Changes to a nanobody directed at the response regulator RegX3

The target was the OmpR-family two-component response regulator RegX3 from Flavobacterium, possibly a single domain of it: MNTIPNLLIIENDTMTSDILSIILEREKFNLTIAKDGNEAISLVQKKPFDLILIAILIPPRSGLEVINYLSKNYPNIPIVALSNLADEEKTVEEAFQLGVSDFIAKPFNPNELLLRIKRLLKK

The starting nanobody, numbered sequentially like the target, was: EVQLVESGGGLVQPGGSLRLSCAASGSIRNLDTMAWYRQAPGKGRELVAGIFDQDFEAYADSVKGRFTISRDNAKNTLYLQMNSLRPEDTAVYYCAFRSQDSNTGDTYYYWGQGTLVTVSS

The two are predicted to dock like this:
Amino acid sequence: MNTIPNLLIIENDTMTSDILSIILEREKFNLTIAKDGNEAISLVQKKPFDLILIAILIPPRSGLEVINYLSKNYPNIPIVALSNLADEEKTVEEAFQLGVSDFIAKPFNPNELLLRIKRLLKK
Amino acid sequence: EVQLVESGGGLVQPGGSLRLSCAASGSIRNLDTMAWYRQAPGKGRELVAGIFDQDFEAYADSVKGRFTISRDNAKNTLYLQMNSLRPEDTAVYYCAFRSQDSNTGDTYYYWGQGTLVTVSS
């Protein structure tokens, strides 16, 4: 019997989180959605997660501040960052320096997203 | 300003079919998502089906196999074919489009006013 992975999605855009929920729940993942960084930090303190999917631009903090907190306090949880097409190259590079495991541009390809998530969950 | 207009709703018996249409009044640059949402009385709005990244279709589990989302080649019109309708499908159905400005990254949402679907004997 396989343990069902628990994913945290940190995304303030409702349409994006709805689409992600359909894609990821079909793959038998358990999802928790945080609409901002404060909610996300509260949730990781209360229960374990196997992977975090985070939008870089979230209120009230930037996603980079949340990434920094998560990678320092929960270094064993892989983080996948979602970026907008217009995100500056410097911002993307900073996310990797802070320790994100992977980076996916919006609009994302769902099959590619699933493959990247599954690879990170296996290791 | 671009407007979305839904049509095709109505009263239908259980097991029946309806085809919803959503027409945009103009072109939308960098359109990345087209979706149908619904809101039943006393409930929140939920995603029914969407087309994103131009060709990926996703359906809520409650409608999978019964509903088919599609669009025309000009990408000005979005459709929802609803078959084997159930009383639980009774809701106001909303068309929603999302675009992203390639220069600024700003996201723009377009919503229709909704079309009522009532499934009742």
């Amino acid at each position: 019997m396989n343990t069902i992975p628990n994913l945290l999605i940190i995304e303030n855009d409702t349409m994006t989180s709805d689409i992600l929920s359909i894609i990821l729940e079909r793959e038998k993942f358990n999802l928790t959605i945080a609409k901002d960084g404060n909610e996300a930090i509260s949730l990781v303190q209360k229960k374990p997660f196997d992977l975090i999917l985070i939008a870089i631009l979230i209120p009230p903090r930037s996603g980079l501040e949340v990434i920094n907190y998560l990678s320092k306090n929960y270094p064993n949880i892989p983080i996948v960052a979602l970026s907008n097409l217009a995100d500056e190259e410097k911002t993307v590079e900073e996310a990797f320096q802070l320790g994100v495991s992977d980076f996916i541009a919006k609009p994302f390809n769902p099959n590619e997203l699933l493959l990247r998530i599954k690879r990170l969950l296996k290791k | 300003e671009v407007q979305l207009v839904e049509s095709g709703g109505g009263l239908v018996q259980p097991g029946g079919s309806l085809r919803l249409s959503c027409a945009a009044s103009g072109s939308i640059r960098n359109l990345d998502t087209m979706a149908w949402y619904r809101q039943a009385p006393g409930k929140g709005r939920e995603l029914v089906a969407g087309i994103f990244d131009q060709d990926f279709e996703a359906y809520a589990d409650s409608v999978k196999g019964r509903f088919t989302i599609s669009r025309d080649n000009a990408k000005n019109t979005l459709y929802l074919q609803m078959n084997s309708l159930r009383p639980e499908d009774t809701a106001v159905y909303y068309c929603a489009f999302r675009s992203q400005d390639s220069n600024t990254g700003d996201t723009y949402y377009y919503w229709g006013q909704g079309t009522l679907v009532t499934v009742s004997s």

All structures and binding outcomes here were computed predictions, and none was measured.

Round 1. A58I, in the binder's CDR2, made the modelled interaction stronger. Ala58 had only grazed the target's Ile22, whereas isoleucine lay against its helical Ile19, Ile22 and Ile23, probably filling space over this hydrophobic patch. The binder's Phe56 shifted from Ile23 to the target's Asn109, and its Asp61 gained a salt bridge to the target's Arg26. This variant became the working design.

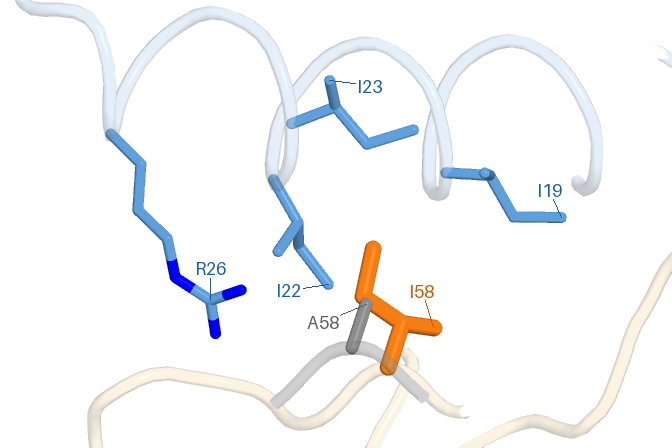
Close-up of A58I, with the old side chain gray, the new one orange, and the target's Ile19, Ile22, Ile23 and Arg26 blue. Dashes in these pictures mark polar contacts in a single prediction; the text follows the consensus of the predictions, so the two can differ.

Round 2. R98K, in CDR3, was predicted to be harmless, with no gain. Like arginine, lysine formed a salt bridge with the target's Asp13, rested on Met15 and hydrogen-bonded to Thr16, so either long, positive side chain seemed to serve. Arg98 stayed.

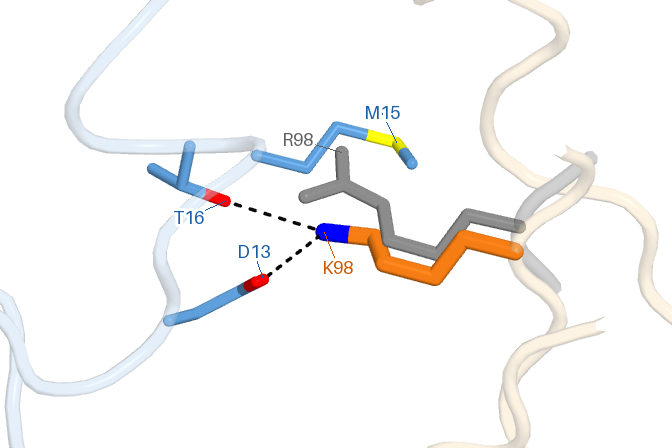
Close-up of R98K with target residues Asp13, Met15 and Thr16.

Round 3. With N103Q, also in CDR3, predicted binding was about the same. Asn103 had no consistent contact with the target, and the longer glutamine only brushed the target's Ala86. The change was not kept.

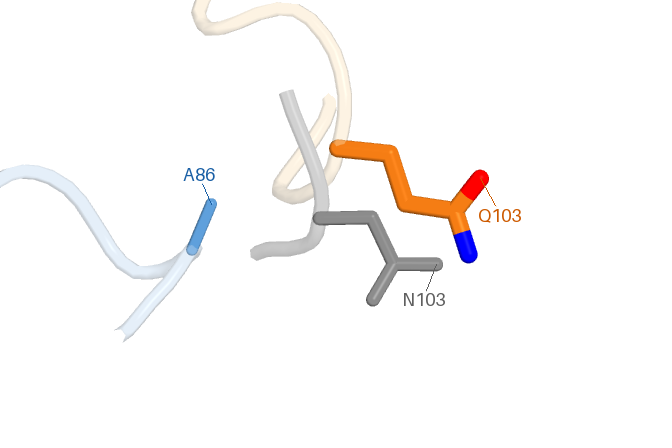
Close-up of N103Q with target residue Ala86.

Round 4. G105T, in the same loop, was predicted to be tolerated. Glycine had skimmed the target's Asn84, and threonine skimmed Leu85 as well, while the binder's Gln100 settled against Asn84. These peripheral contacts apparently added little, and Gly105 remained.

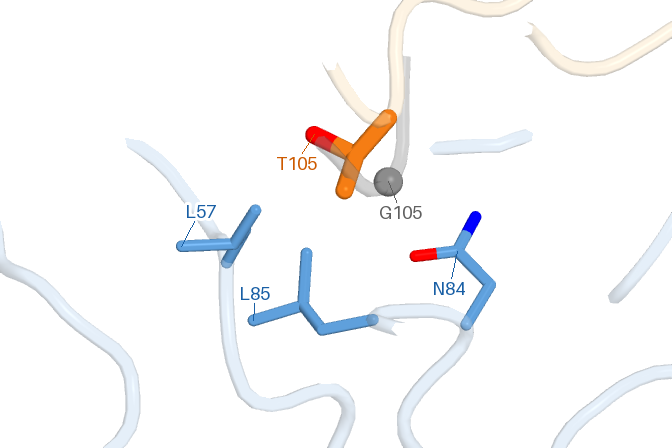
Close-up of G105T with target residues Leu57, Asn84 and Leu85.

Round 5. F56I, in CDR2, left the modelled interaction essentially unchanged. Phenylalanine had lain against the target's Asn109 and Pro110. Isoleucine reached only Pro110, but that hydrophobic contact seemed sufficient in this design. Phe56 was retained.

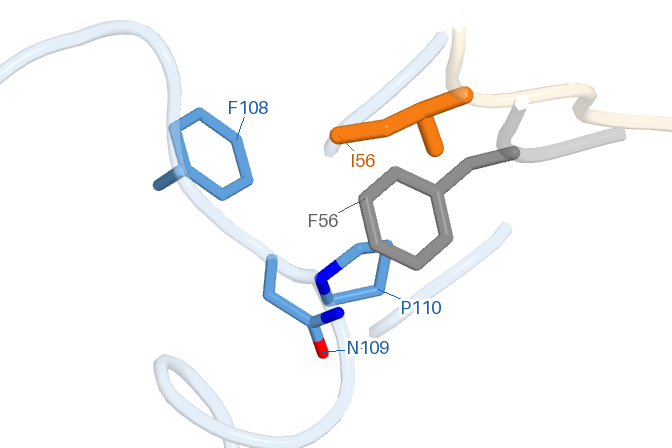
Close-up of F56I with target residues Phe108, Asn109 and Pro110.

Round 6. The variant with F52Q, in CDR2, was predicted to bind more tightly. Phe52 had touched the target's Ile19 and Pro110; glutamine instead lay along Pro107 and hydrogen-bonded to the backbone of Phe108. An amide can pair with a loop's backbone as a phenyl ring cannot, which may explain the gain. Elsewhere, the binder's Ala35, Phe56 and Ile58 gained contact with the target's Met15, Phe108 and Pro110, respectively, while its Asp53 left Pro107. Gln52 joined Ile58 in the working design.

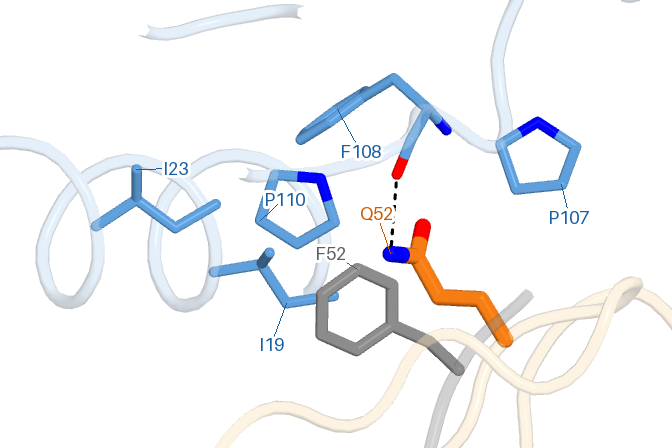
Close-up of F52Q with target residues Ile19, Ile23, Pro107, Phe108 and Pro110.

Round 7. D32E, in CDR1, made the modelled interaction weaker. Aspartate had been at the fringe of the target's Pro107, whereas the longer glutamate leaned on it, as did the binder's Asp53. The added contacts did not explain the loss. Asp32 stayed.

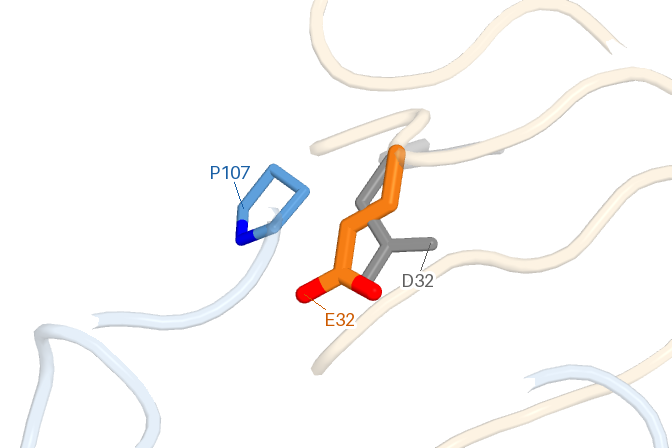
Close-up of D32E with target residue Pro107.

Round 8. R98L was predicted to be severely damaging and was discarded. Leucine still touched the target's Asp13 and Met15, but could form neither the salt bridge to Asp13 nor the hydrogen bond to Thr16. Since lysine had preserved both, these polar links were probably what the position chiefly supplied.

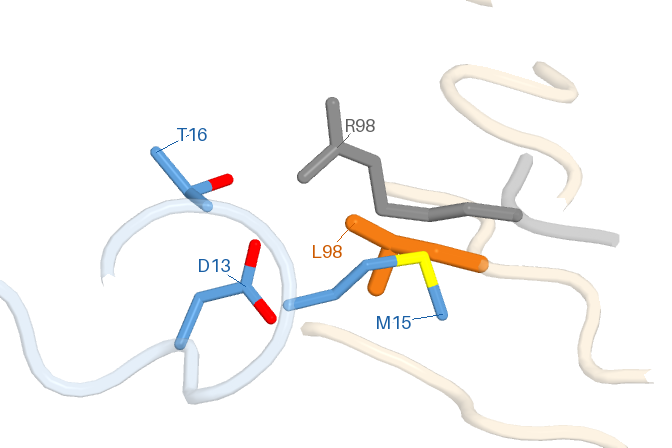
Close-up of R98L with target residues Asp13, Met15 and Thr16.

Round 9. Predicted binding was weaker with T33I, in CDR1. Both side chains rested on the target's Met15, but the binder's Ala35, Phe56 and Ile58 lost contact with the target's Met15, Phe108 and Ile23, respectively. The extra bulk may have disturbed the surrounding fit. Thr33 was retained.

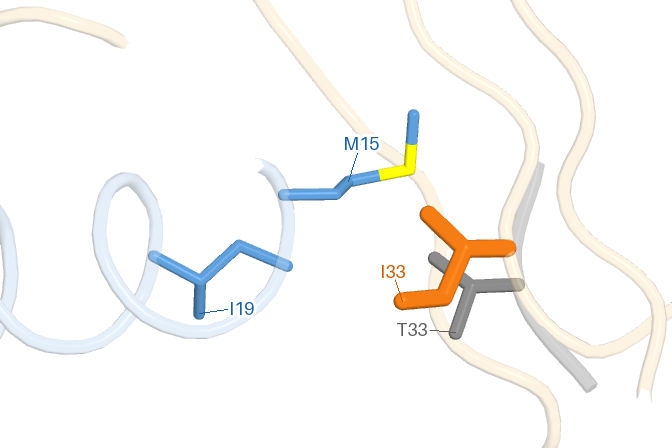
Close-up of T33I with target residues Met15 and Ile19.

Round 10. Q100R, in CDR3, was predicted to be neither helpful nor harmful. Arginine kept glutamine's contact with the target's Asn84 but brought a positive charge near its Lys106. Any repulsion was apparently too mild to matter, and the change was set aside.

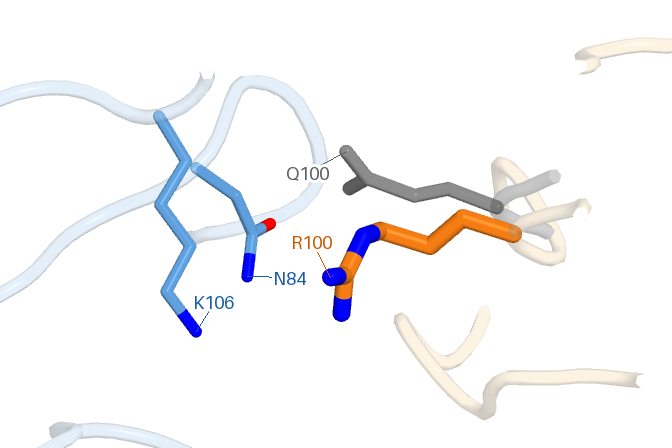
Close-up of Q100R with target residues Asn84 and Lys106.

Round 11. Y109H, in CDR3, hardly altered predicted binding. Tyrosine had lain against the target's Asp13 and Met15, hydrogen-bonding to Asp13 and to the Met15 backbone. Histidine preserved the bond to Asp13 and the contact with Met15, which seemed enough amid small shifts elsewhere. Tyr109 remained.

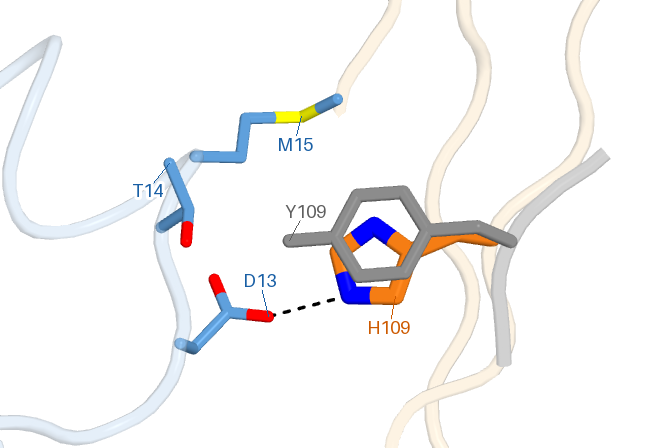
Close-up of Y109H with target residues Asp13, Thr14 and Met15.

Round 12. Y59F, in CDR2, was predicted to be harmless but was not adopted. The position hydrogen-bonded to the target's Arg26 through its own backbone, so removing the tyrosine hydroxyl left that link intact.

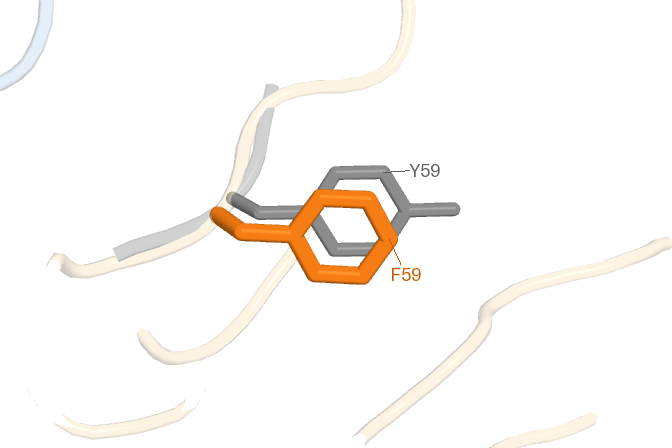
Close-up of Y59F, with no target residue near enough to be drawn.

Round 13. With D32L, the binder was predicted to bind much more weakly. Leucine, like glutamate, sat closer against the target's Pro107 than aspartate had, and the binder's Ile58 lost contact with the target's Ile23. The contacts did not account for so large a drop, although both replacements suggested a preference for a short acidic side chain. Asp32 again stayed.

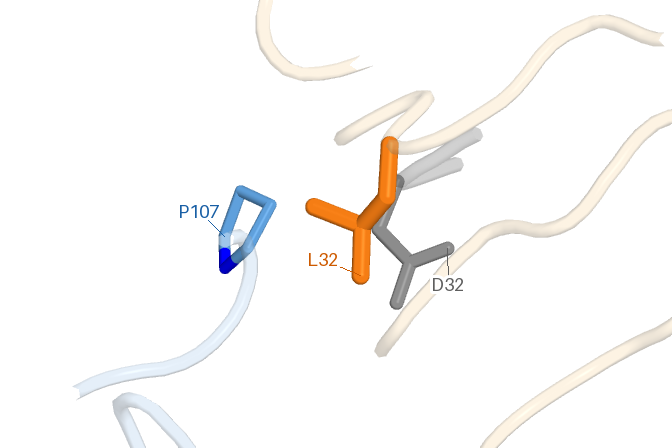
Close-up of D32L with target residue Pro107.

Round 14. Y59E was predicted to be tolerated, without benefit. The backbone hydrogen bond to the target's Arg26 survived, and glutamate formed no salt bridge with it. Together with Y59F, this suggested that the side chain mattered little to the interface. Tyr59 was kept.

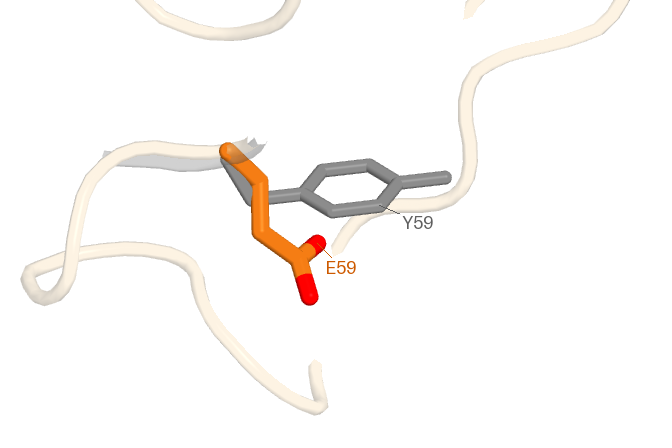
Close-up of Y59E, with no target residue near enough to be drawn.

Round 15. F56L was predicted to be harmful and was dropped. Phenylalanine now covered the target's Phe108, Asn109 and Pro110, whereas leucine only grazed Phe108 and Asn109, and the binder's Gln52 lost its hydrogen bond to the Phe108 backbone. Isoleucine, tolerated before Gln52 was introduced, had held on to Pro110. The loss of that contact or of the neighboring bond may therefore have mattered more than the missing ring itself.

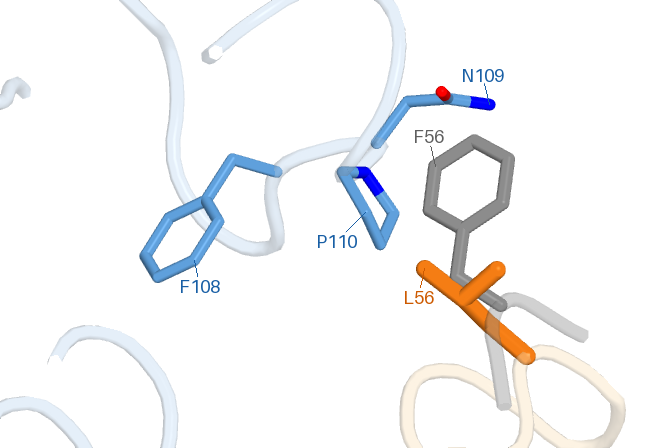
Close-up of F56L with target residues Phe108, Asn109 and Pro110.

Round 16. After F56W, the modelled interaction was about as strong as before. Tryptophan preserved the contacts with the target's Phe108, Asn109 and Pro110 and extended to Pro107. The site evidently had room for a larger ring without rewarding it, so Phe56 stayed.

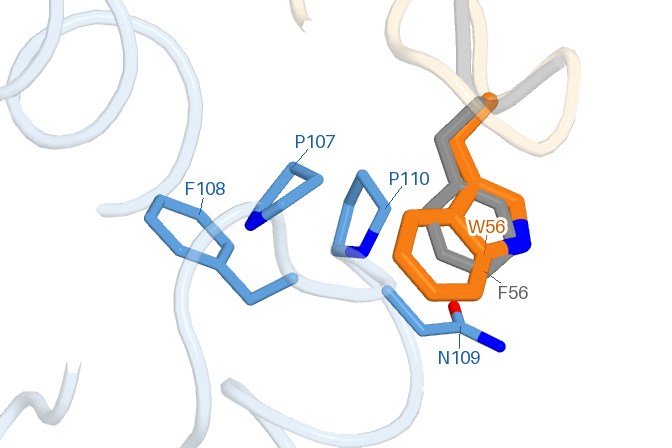
Close-up of F56W with target residues Pro107, Phe108, Asn109 and Pro110.

Round 17. I58V made little difference to predicted binding. Valine gave up the target's Ile22 and Pro110 but still met Ile19 and Ile23, which alanine had not reached. Covering those isoleucines may have been the main requirement, and new contacts from the binder's Gln52, Phe56 and Lys64 may have compensated. Ile58 remained.

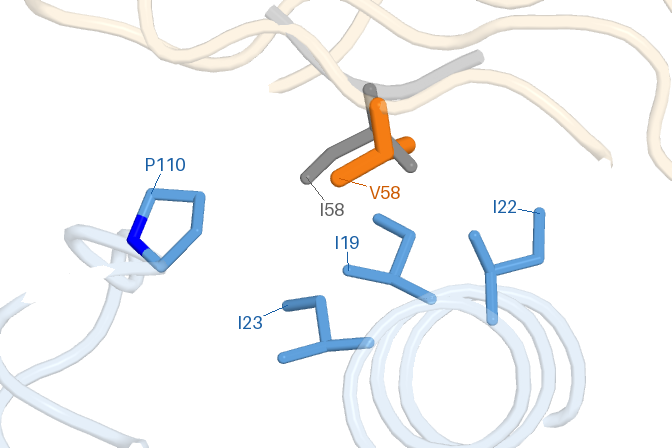
Close-up of I58V with target residues Ile19, Ile22, Ile23 and Pro110.

Round 18. Y109E weakened the modelled interaction and was not kept. Glutamate lost tyrosine's contacts with the target's Asp13 and Met15 and placed a negative charge beside Asp13, while the binder's Gln52 lost its bond to the target's Phe108 backbone. Given the tolerance of histidine, charge repulsion and the absence of a hydrogen-bonding ring were plausible causes.

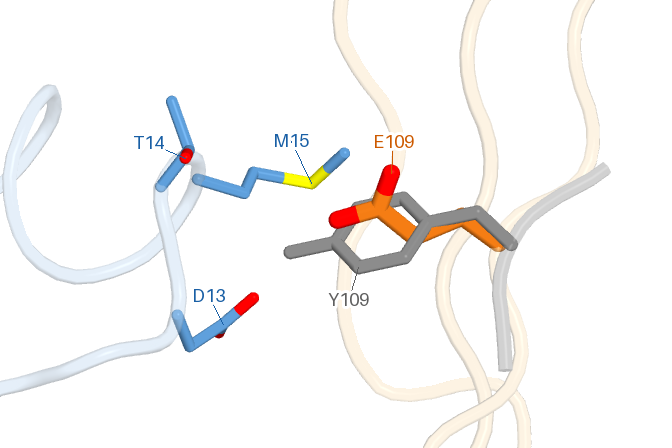
Close-up of Y109E with target residues Asp13, Thr14 and Met15.

The best design overall carried A58I and F52Q. Its interface was modelled with confidence, and it was predicted to bind far more tightly than the starting nanobody.

Its sequence was: EVQLVESGGGLVQPGGSLRLSCAASGSIRNLDTMAWYRQAPGKGRELVAGIQDQDFEIYADSVKGRFTISRDNAKNTLYLQMNSLRPEDTAVYYCAFRSQDSNTGDTYYYWGQGTLVTVSS

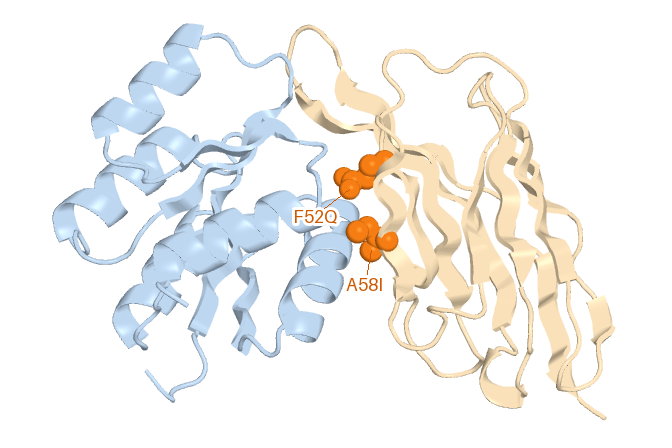
The whole final complex, with the target pale blue, the binder pale orange, and the side chains that differ from the start as orange spheres.

Against the target's Asp13, Met15 and Thr16, the predictions favored a long, positive side chain at binder position 98, either arginine or lysine, and a hydrogen-bonding ring at 109, either tyrosine or histidine. Over the helical patch around Ile19 and Ile23, they favored a branched hydrophobic residue at 58, isoleucine or valine. Along the target's stretch from Pro107 to Pro110, they favored glutamine at 52 to bond with the backbone, accompanied by phenylalanine or tryptophan at 56.

The binder's framework also took part, with Tyr37 and Leu47 against the target's Asp18 and Asp61 paired with its Arg26, although these positions were never varied. Binder positions 59, 100, 103 and 105 accepted the replacements tried but gained nothing from them. The predictions argued against removing the positive charge at 98, putting an acid at 109, using leucine at 56, or replacing Asp32 and Thr33 with larger side chains, even where those made closer contact with the target.